# Antibody edits at the surface of a bacterial plasmid stabilization protein

The target is a small bacterial protein annotated as a plasmid stabilization protein, and its sequence may represent a single domain.

Target sequence: MTYQLQFTDIALANLKKYPVKDQSLILGKTEQLADQPLQKSNVKRLVDFDVSYRLRAGNYRIFFERDDTLKIIDIIDILPRDRAYQRNR

The site spans the target's N-terminal strand, the helices that follow it, and a pair of strands later in the chain. It mixes hydrophobic side chains with charged ones, mostly acidic. The binder is an antibody Fv, with VH and VL each numbered sequentially rather than by an antibody scheme.

Starting design: VH: EVQLVESGGDLVKPGGSLKLSCAASGFTFSDYDMSWVRQTPDKRLEWVATIFFLGARTYYPDTVKGRFTISRDNAKNTLYLQMSSLKSEDTAMYYCTRLGSDKNTSAYNFGYWGQGTSVTVSS VL: NIMMTQSPSSLAVSAGEKVTMNCKSSQSLFYKFRGKDYLAWYQQKPGQSPKLLIYWASTRESGVPDRFTGSGSGTDFTLTISSVQTEDLAVYYCHQVLQIPPPTFGGGTKLEIK

A model of the two together, with the target as the first chain:
């Protein structure tokens, strides 16, 4: 069950700031998520937040939306763990 | 300036194989998703394949799945389309495209197009 | 697959006239998580490759003249050229990029100048 994987401009811009090793890890995790979009491993549903899900990737948090009708995984932002929950500030 | 230059189009017989290339310049190739789009003799446009910027994920329509393979070499700034088991309905002008608009790469439209390379599949 | 239907298939106008052409999708192109309709318009002049004019239904690509206006939402979209120039002779295609695979194109509207 494979969903369409896409990224916001903000997510891509942030990804490109990170070391190349970390970019490869993050991209690998997003691809695994698109291939298994209902996985619970490393995924947390967020409450009282402007994005519905986060995926853990090492020291990074990947914020995403999932549309089960269109079969889309939409990567909204990618942030280091220590800054991940301050994105609205 | 963004430039996309296709090559490798030819006349081939049904069942044959062909490899198209697209040389990219004027932008950071490894930052962009790339596609092939074809235009048939009746002027209809048809998407053929997409590859993600680091090359791990590819998409194909059912009409070419299993016969065509999109690939890229980010070190050479080159996009490829390997075509096999060619059919007469594969006759078209093949365009290399870069996804995204100038200001909004996440729009996923075909923002830049090459000049095309012609493929004819005929007995 | 999302079907795209363009009308008319061709039209001819004099330079300076207003032109409207239509594109209809079989499903809504509105994407709720970004608040955009994922519909694009392309121009293909004789002997040239297609060129992006409009994306997100109404946003002009860089360098596209103000006389080109995209409008509409959901399933019904319009490209308007407010004062047609001789260089606007082309086939115009609409294109949805909401559902990939496959993104799909309309059949085109051929604009001729009398």
């Amino acid at each position: 069950m494979t969903y369409q994987l896409q990224f916001t401009d903000i997510a891509l811009a942030n990804l490109k700031k990170y070391p190349v090793k970390d970019q490869s890890l993050i991209l690998g995790k997003t691809e695994q998520l698109a291939d298994q979009p209902l996985q619970k491993s490393n995924v947390k549903r967020l409450v009282d937040f402007d994005v519905s899900y986060r995926l853990r990737a090492g020291n990074y948090r990947i914020f995403f939306e999932r549309d089960d009708t269109l079969k889309i995984i939409d990567i909204i932002d990618i942030l280091p763990r220590d800054r991940a929950y301050q994105r609205n500030r | 300036e963004v430039q996309l230059v296709e090559s490798g189009g030819d006349l081939v017989k049904p069942g044959g194989s062909l490899k198209l290339s697209c040389a990219a310049s004027g932008f950071t190739f490894s930052d962009y998703d790339m596609s092939w789009v074809r235009q048939t003799p009746d002027k209809r446009l048809e998407w053929v394949a997409t590859i993600f910027f680091l090359g791990a994920r590819t998409y194909y329509p059912d009409t070419v799945k299993g016969r065509f393979t999109i690939s890229r070499d980010n070190a050479k700034n080159t996009l490829y389309l390997q075509m096999s088991s060619l059919k007469s309905e594969d006759t078209a002008m093949y365009y290399c495209t870069r996804l995204g608009s100038d200001k909004n790469t996440s729009a996923y439209n075909f923002g830049y197009w090459g000049q095309g390379t012609s493929v004819t599949v005929s007995s | 697959n999302i079907m795209m239907t363009q009308s008319p298939s061709s039209l001819a106008v004099s330079a300076g006239e207003k032109v409207t052409m239509n594109c209809k999708s079989s499903q809504s192109l509105f994407y709720k998580f970004r608040g955009k309709d994922y519909l694009a318009w392309y121009q293909q002049k004789p002997g040239q490759s297609p060129k992006l004019l409009i994306y997100w239904a109404s946003t002009r690509e860089s360098g596209v003249p103000d006389r080109f206006t995209g409008s509409g939402s959901g399933t019904d979209f319009t490209l308007t050229i407010s004062s047609v120039q001789t260089e606007d002779l082309a086939v115009y295609y609409c294109h949805q990029v909401l559902q990939i695979p496959p993104p799909t194109f309309g059949g085109g509207t051929k604009l001729e100048i009398k």

Every structure and binding outcome described here is computed, and none is measured. Each mutant is compared with the baseline, the best design up to that point, which stays in place unless an edit is carried forward.

## VH Phe52 to Tyr

Changing Phe52 to Tyr in CDR-H2 is predicted to be neutral. Both rings rest against target Leu5, and the added hydroxyl forms a hydrogen bond with that residue's backbone. The bond may only repay the cost of removing the hydroxyl from water.

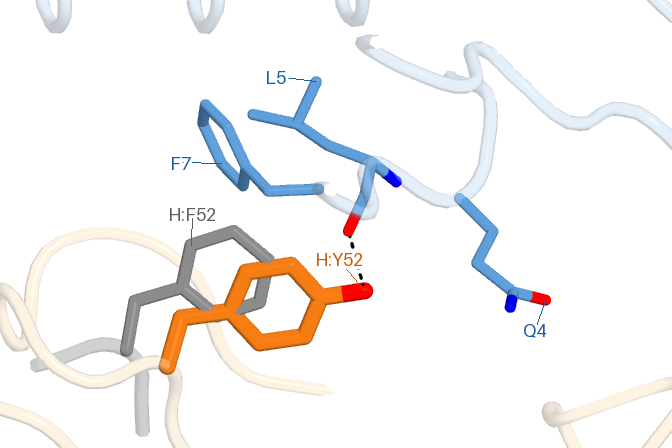
VH Phe52 to Tyr beside target Gln4, Leu5 and Phe7, with the old side chain gray, the new one orange and the target's residues blue. Here and below, any dashes link polar atoms that lie close in one sampled model; the text follows the consensus of the predictions, so the two can differ.

## VH Asp31 to Tyr

With Asp31 edited to Tyr in CDR-H1, the binder is expected to bind about as strongly. The aspartate forms a salt bridge with target Lys16. Tyrosine still lies against the lysine but makes a backbone hydrogen bond instead, so the charge pair appears replaceable.

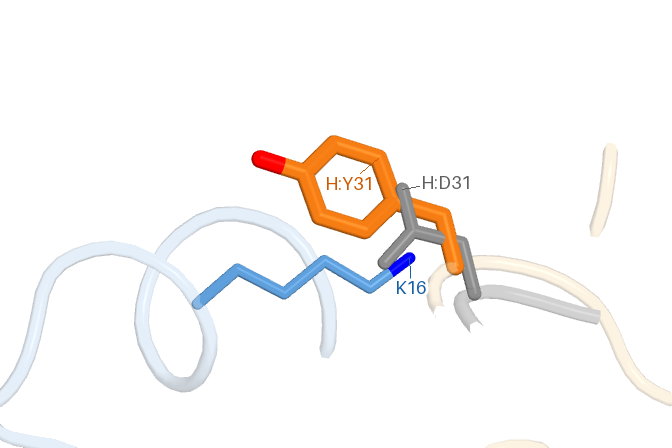
VH Asp31 to Tyr next to target Lys16.

## VL Ile100 to Val

The predicted consequence of Ile100 to Val in CDR-L3 is little or no difference. The shorter side chain loses its contact with target Gln4, while the backbone hydrogen bond to that residue survives. The main chain probably matters more here.

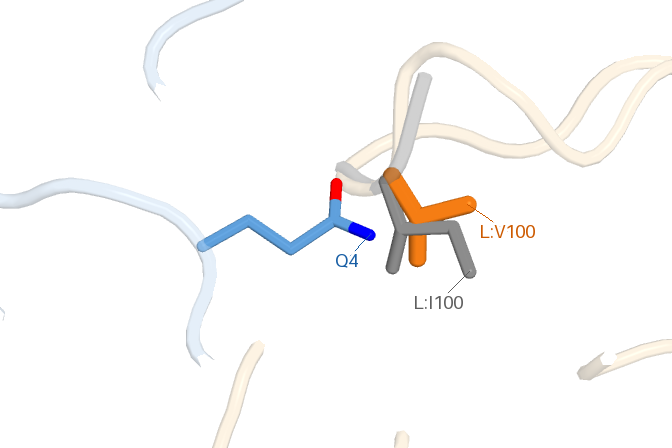
VL Ile100 to Val next to target Gln4.

## VL Tyr31 to Phe

Tyr31 to Phe in CDR-L1 gives a weaker predicted binder. Tyrosine lies across target Leu70, Ile72 and Asp74 and donates a hydrogen bond to Asp74. Phenylalanine loses that bond and the Leu70 contact. Other contacts shift too, including the loss of a hydrogen bond from VH Tyr59 to the target Leu5 backbone, so the cost may extend beyond the hydroxyl itself.

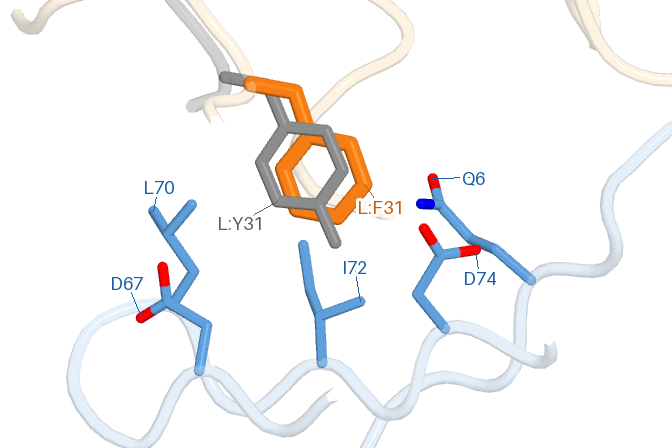
VL Tyr31 to Phe among target Leu70, Ile72 and Asp74.

## VL Tyr31 to Ser

If the same Tyr31 is edited to Ser, the binder is expected to bind far less strongly. The mutant has no reliably modelled placement on the target. Serine retains a hydroxyl but is probably too short to reach target Asp74 or cover the neighbouring hydrophobic residues.

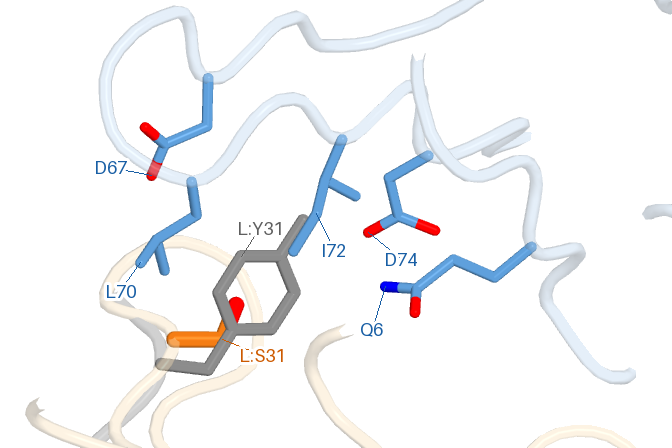
VL Tyr31 to Ser, shown with target Leu70, Ile72 and Asp74.

## VH Phe53 to Thr

For Phe53 to Thr in CDR-H2, the computed consequence is a loss. The phenyl ring sits against Leu12 and Leu27 on the target's helices, whereas threonine makes no lasting contact. VH Asp31 and Phe52 also lose packing, and VH Arg57 loses its salt bridge to target Asp35. The ring seems to anchor this side of the interface.

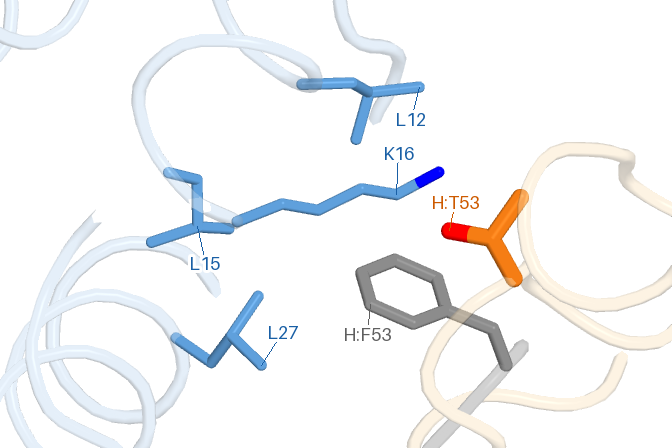
VH Phe53 to Thr facing target Leu12, Leu15 and Leu27.

## VH Thr105 to Arg

Thr105 to Arg in CDR-H3 is predicted to make a better binder, and the edit is carried forward. Threonine's side chain hydrogen-bonds to target Asp9. Arginine bonds to Asp9 through the backbone and reaches target Leu12, a contact suited to its long aliphatic stem. VH Ser106 gains a side-chain bond to Asp9 and VL Arg34 a bond to the target Phe7 backbone, although VH Asp31 loses its packing on target Lys16.

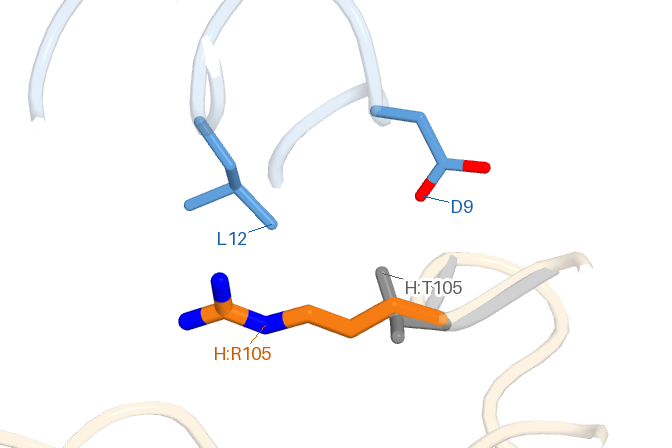
VH Thr105 to Arg beside target Asp9 and Leu12.

## VL Tyr31 to Phe, with VH Arg105 present

When Tyr31 to Phe is made on the new baseline, the mutant is expected to bind about as strongly. The hydrogen bond to target Asp74 again disappears, but the ring now stays against Leu70 as well as Ile72 and Asp74. The hydroxyl seems dispensable when the ring remains fully seated.

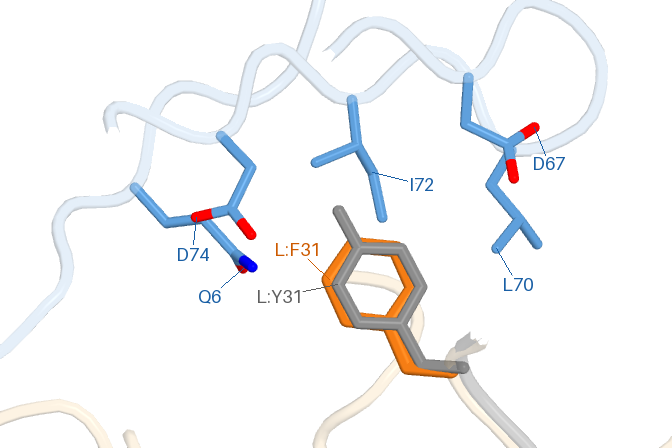
VL Tyr31 to Phe in the VH Arg105 background, with target Leu70, Ile72 and Asp74.

## VL Arg34 to Leu

The predicted result of Arg34 to Leu in CDR-L1 is a large loss, with no dependable model of the complex. Arginine links separate stretches of the target, forming a salt bridge with Asp74 while touching Thr8 and hydrogen-bonding to the Phe7 backbone. Leucine has neither the charge nor the side-chain donors, which probably explains the effect.

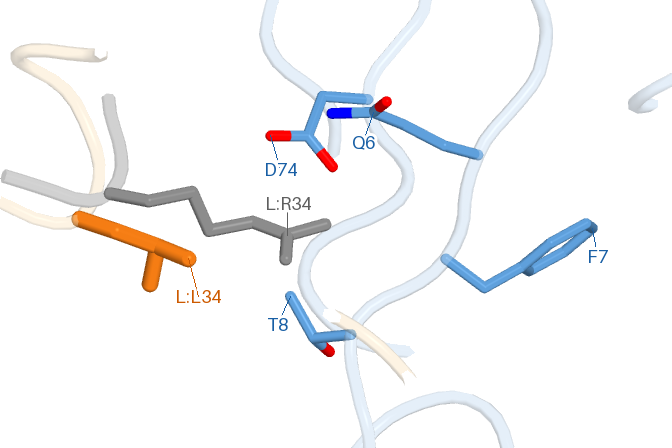
VL Arg34 to Leu, with the mutant laid onto the baseline's pose near target Phe7, Thr8 and Asp74.

## VL Pro101 to Asn

Pro101 to Asn in CDR-L3 gives a stronger predicted binder and joins the baseline. Neither residue makes a persistent target contact, but nearby VL Leu98 gains a backbone hydrogen bond to target Gln4, and VL Gln99 gains a bond to the target Leu70 backbone. Removing proline's constraint on the main chain may let the loop settle against the target.

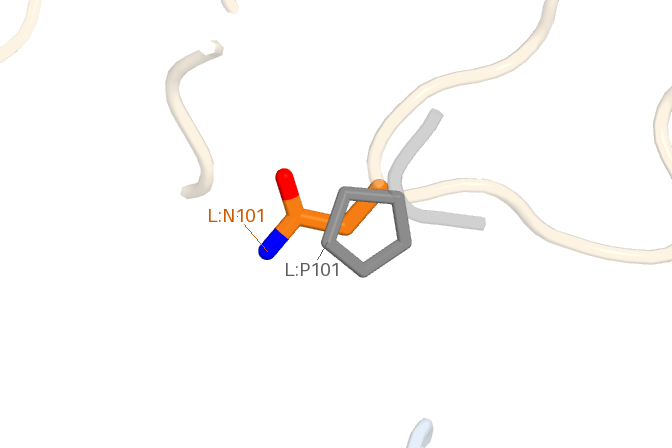
VL Pro101 to Asn, with no target residue close enough to be drawn.

## VL Gln99 to His

With Gln99 edited to His in CDR-L3, the binder is expected to bind less strongly. Histidine touches target Leu70 but does not reproduce glutamine's hydrogen bond to its backbone. VL Leu98 and Ile100 also lose their backbone bonds to target Gln4, suggesting that the glutamine helps position the loop.

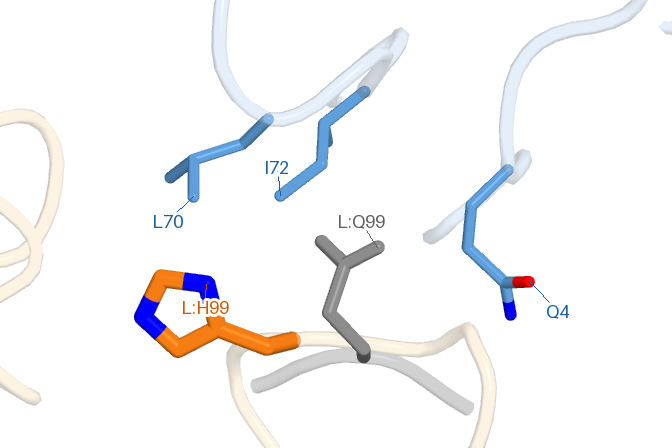
VL Gln99 to His near target Gln4, Leu70 and Ile72.

## VH Tyr59 to His

Tyr59 to His in CDR-H2 makes no clear difference to predicted binding. Although Tyr59 bonds to the target Leu5 backbone in the starting design, in this baseline it only grazes target Tyr3, Gln4 and Leu5. Histidine makes no steady contact, but there is apparently little to lose.

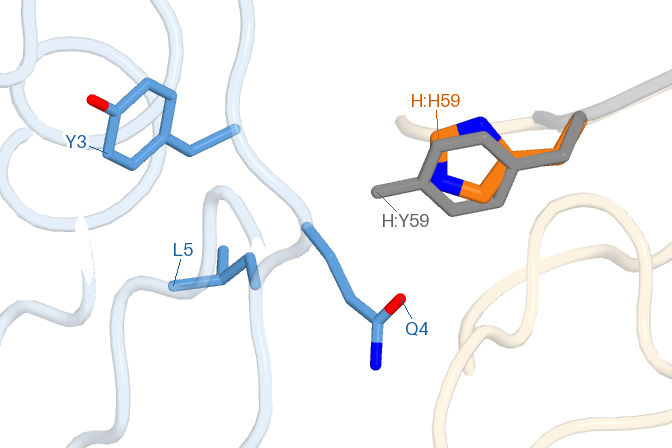
VH Tyr59 to His near target Tyr3, Gln4 and Leu5.

## VH Ser106 to Arg

Ser106 to Arg in CDR-H3 yields a poorer predicted binder. Serine fits against target Thr8 and bonds to Asp9 through both backbone and hydroxyl. Arginine trades these for packing on target Phe7 and Leu12, without pairing with Asp9. VH Phe53 loses target Leu27, and VL Arg34 loses its bond to the Phe7 backbone, as though the larger residue crowds the interface.

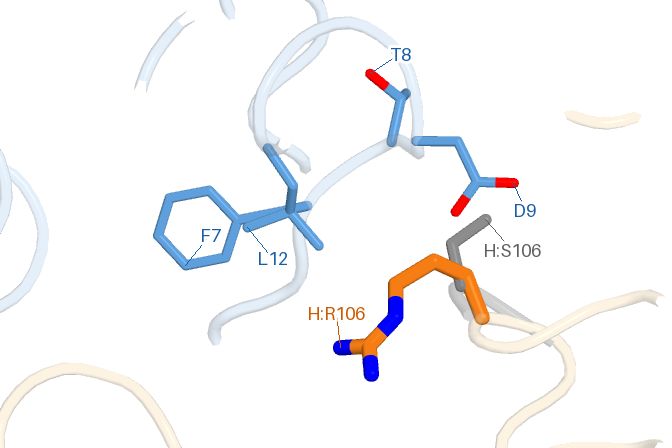
VH Ser106 to Arg among target Phe7, Thr8, Asp9 and Leu12.

## VH Ser106 to Tyr

If Ser106 is instead edited to Tyr, binding is expected to be much weaker. The ring meets target Gln6, Phe7 and Leu12, and VH Phe52 also reaches Phe7. However, the bonds to target Asp9 vanish again, as does the bond from VL Gln99 to target Leu70. Added packing seems a poor substitute for serine's close polar fit.

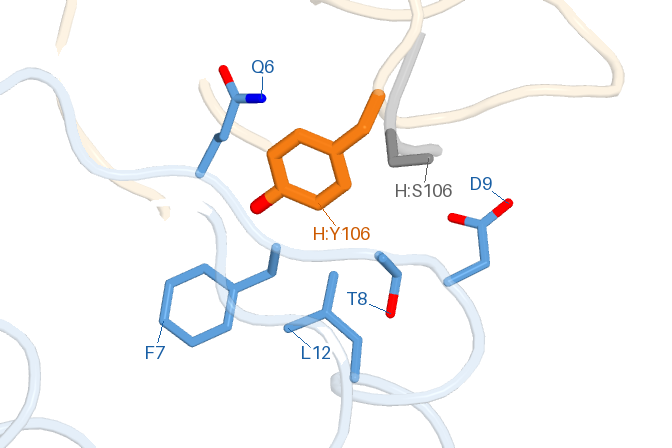
VH Ser106 to Tyr among target Gln6, Phe7, Asp9 and Leu12.

## VH Tyr108 to Asn

The computed consequence of Tyr108 to Asn in CDR-H3 is a gain, and the edit is carried forward. Tyrosine lies against target Gln6 and hydrogen-bonds to the Phe7 backbone, whereas asparagine merely brushes Gln4 and Gln6. The contacts do not explain the improvement.

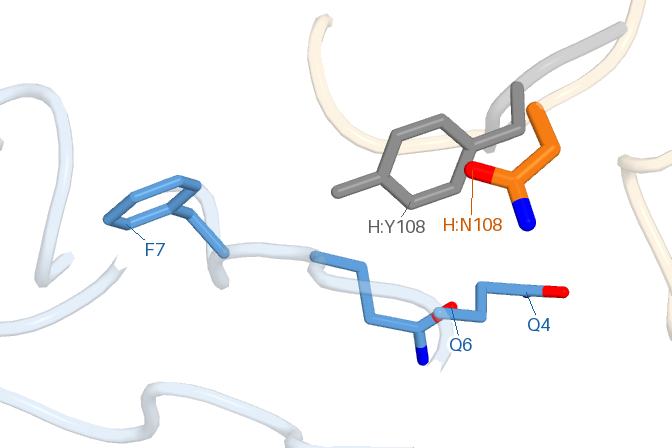
VH Tyr108 to Asn beside target Gln4, Gln6 and Phe7.

## VL Gln99 to Leu

Gln99 to Leu is predicted to make a far worse binder. Like histidine, leucine rests against target Leu70 without bonding to its backbone. Both mutants point to a need for glutamine's amide, although the contacts leave the greater cost of leucine unexplained.

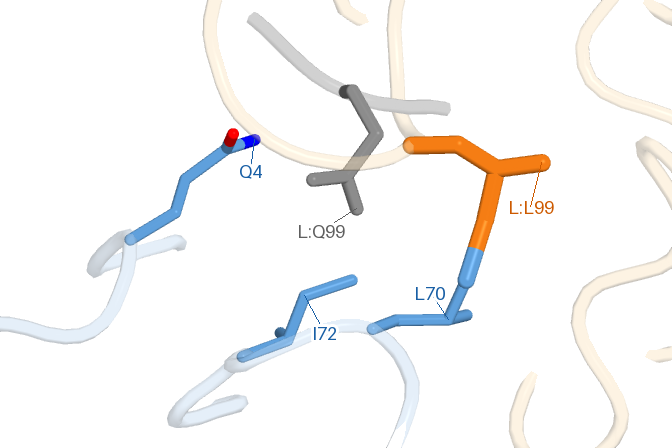
VL Gln99 to Leu near target Gln4, Leu70 and Ile72.

## VH Arg105 to Ser

With Arg105 edited to Ser, the binder is expected to bind less strongly. Serine keeps the backbone bond to target Asp9 and adds a side-chain bond, but the target Leu12 contact is lost, as is the bond from VL Arg34 to the target Phe7 backbone. Together with the threonine comparison, this suggests that reach, and perhaps positive charge, outweighs a hydroxyl here.

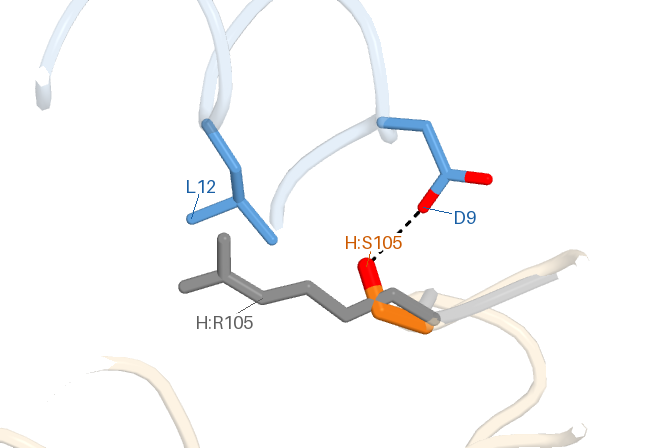
VH Arg105 to Ser beside target Asp9 and Leu12.

## VH Ala56 to Phe

For Ala56 to Phe in CDR-H2, the predicted consequence is a gain, and the edit is kept. Alanine scarcely reaches target Glu31, while phenylalanine lies against target Leu5, Phe7 and Leu27. It takes over the Leu27 contact from VH Leu54 and the Leu5 contact from VH Arg57. Arg57 gains a salt bridge with target Glu31, and VH Phe53 now reaches target Phe7. The new ring probably covers this hydrophobic patch more completely.

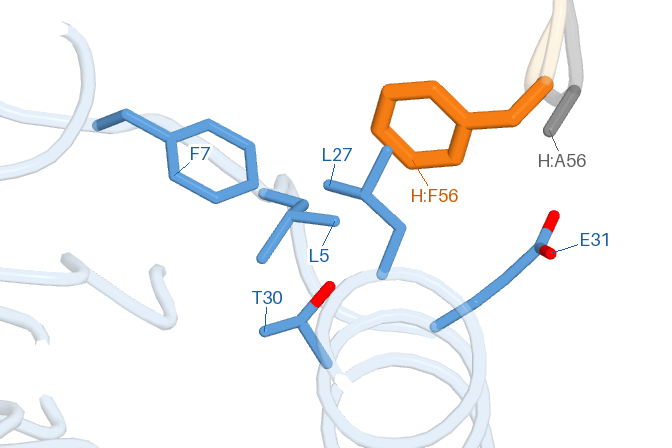
VH Ala56 to Phe with target Leu5, Phe7, Leu27 and Glu31.

## The final design

The best design combines VH Ala56 to Phe, Thr105 to Arg and Tyr108 to Asn with VL Pro101 to Asn. It is predicted to bind far better than the starting design, and its interface is modelled with confidence.

Final design: VH: EVQLVESGGDLVKPGGSLKLSCAASGFTFSDYDMSWVRQTPDKRLEWVATIFFLGFRTYYPDTVKGRFTISRDNAKNTLYLQMSSLKSEDTAMYYCTRLGSDKNRSANNFGYWGQGTSVTVSS VL: NIMMTQSPSSLAVSAGEKVTMNCKSSQSLFYKFRGKDYLAWYQQKPGQSPKLLIYWASTRESGVPDRFTGSGSGTDFTLTISSVQTEDLAVYYCHQVLQINPPTFGGGTKLEIK

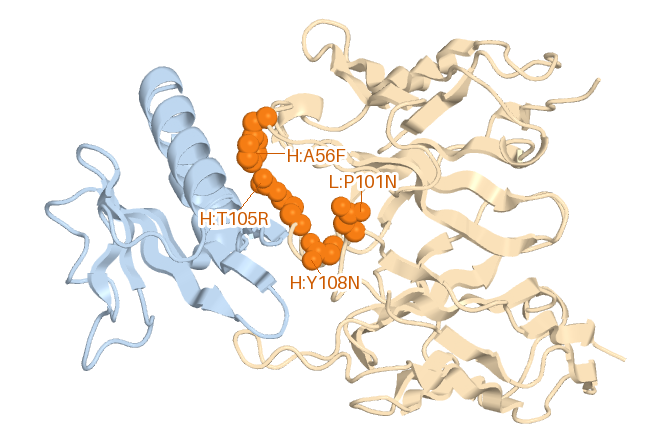
The whole final complex, with the target pale blue, the binder pale orange and the side chains that differ from the start as orange spheres.

## What the target wants from a binder

The predictions favor aromatic rings at VH positions 53 and 56, covering the hydrophobic patch of target Leu5, Phe7, Leu12, Leu15 and Leu27, with VH Arg57 pairing with target Glu31 and Asp35 alongside. In CDR-H3, they favor a long arginine at 105, a small serine at 106 bonded to target Asp9, and asparagine over tyrosine at 108.

On VL, they favor an aromatic ring at 31 over target Leu70 and Ile72, with tyrosine the safer choice, and arginine at 34 facing target Asp74. In CDR-L3, glutamine at 99 bonds to the target Leu70 backbone, and asparagine in place of proline at 101 appears to help the loop meet target Gln4.

The edits to avoid are those that shrink VH Phe53, VH Arg105 or VL Tyr31 to a small polar residue, add bulk at VH Ser106, put leucine in place of VL Arg34, or remove the amide of VL Gln99. VH positions 31, 52 and 59 and VL position 100 tolerate the substitutions tried, with little change in predicted binding.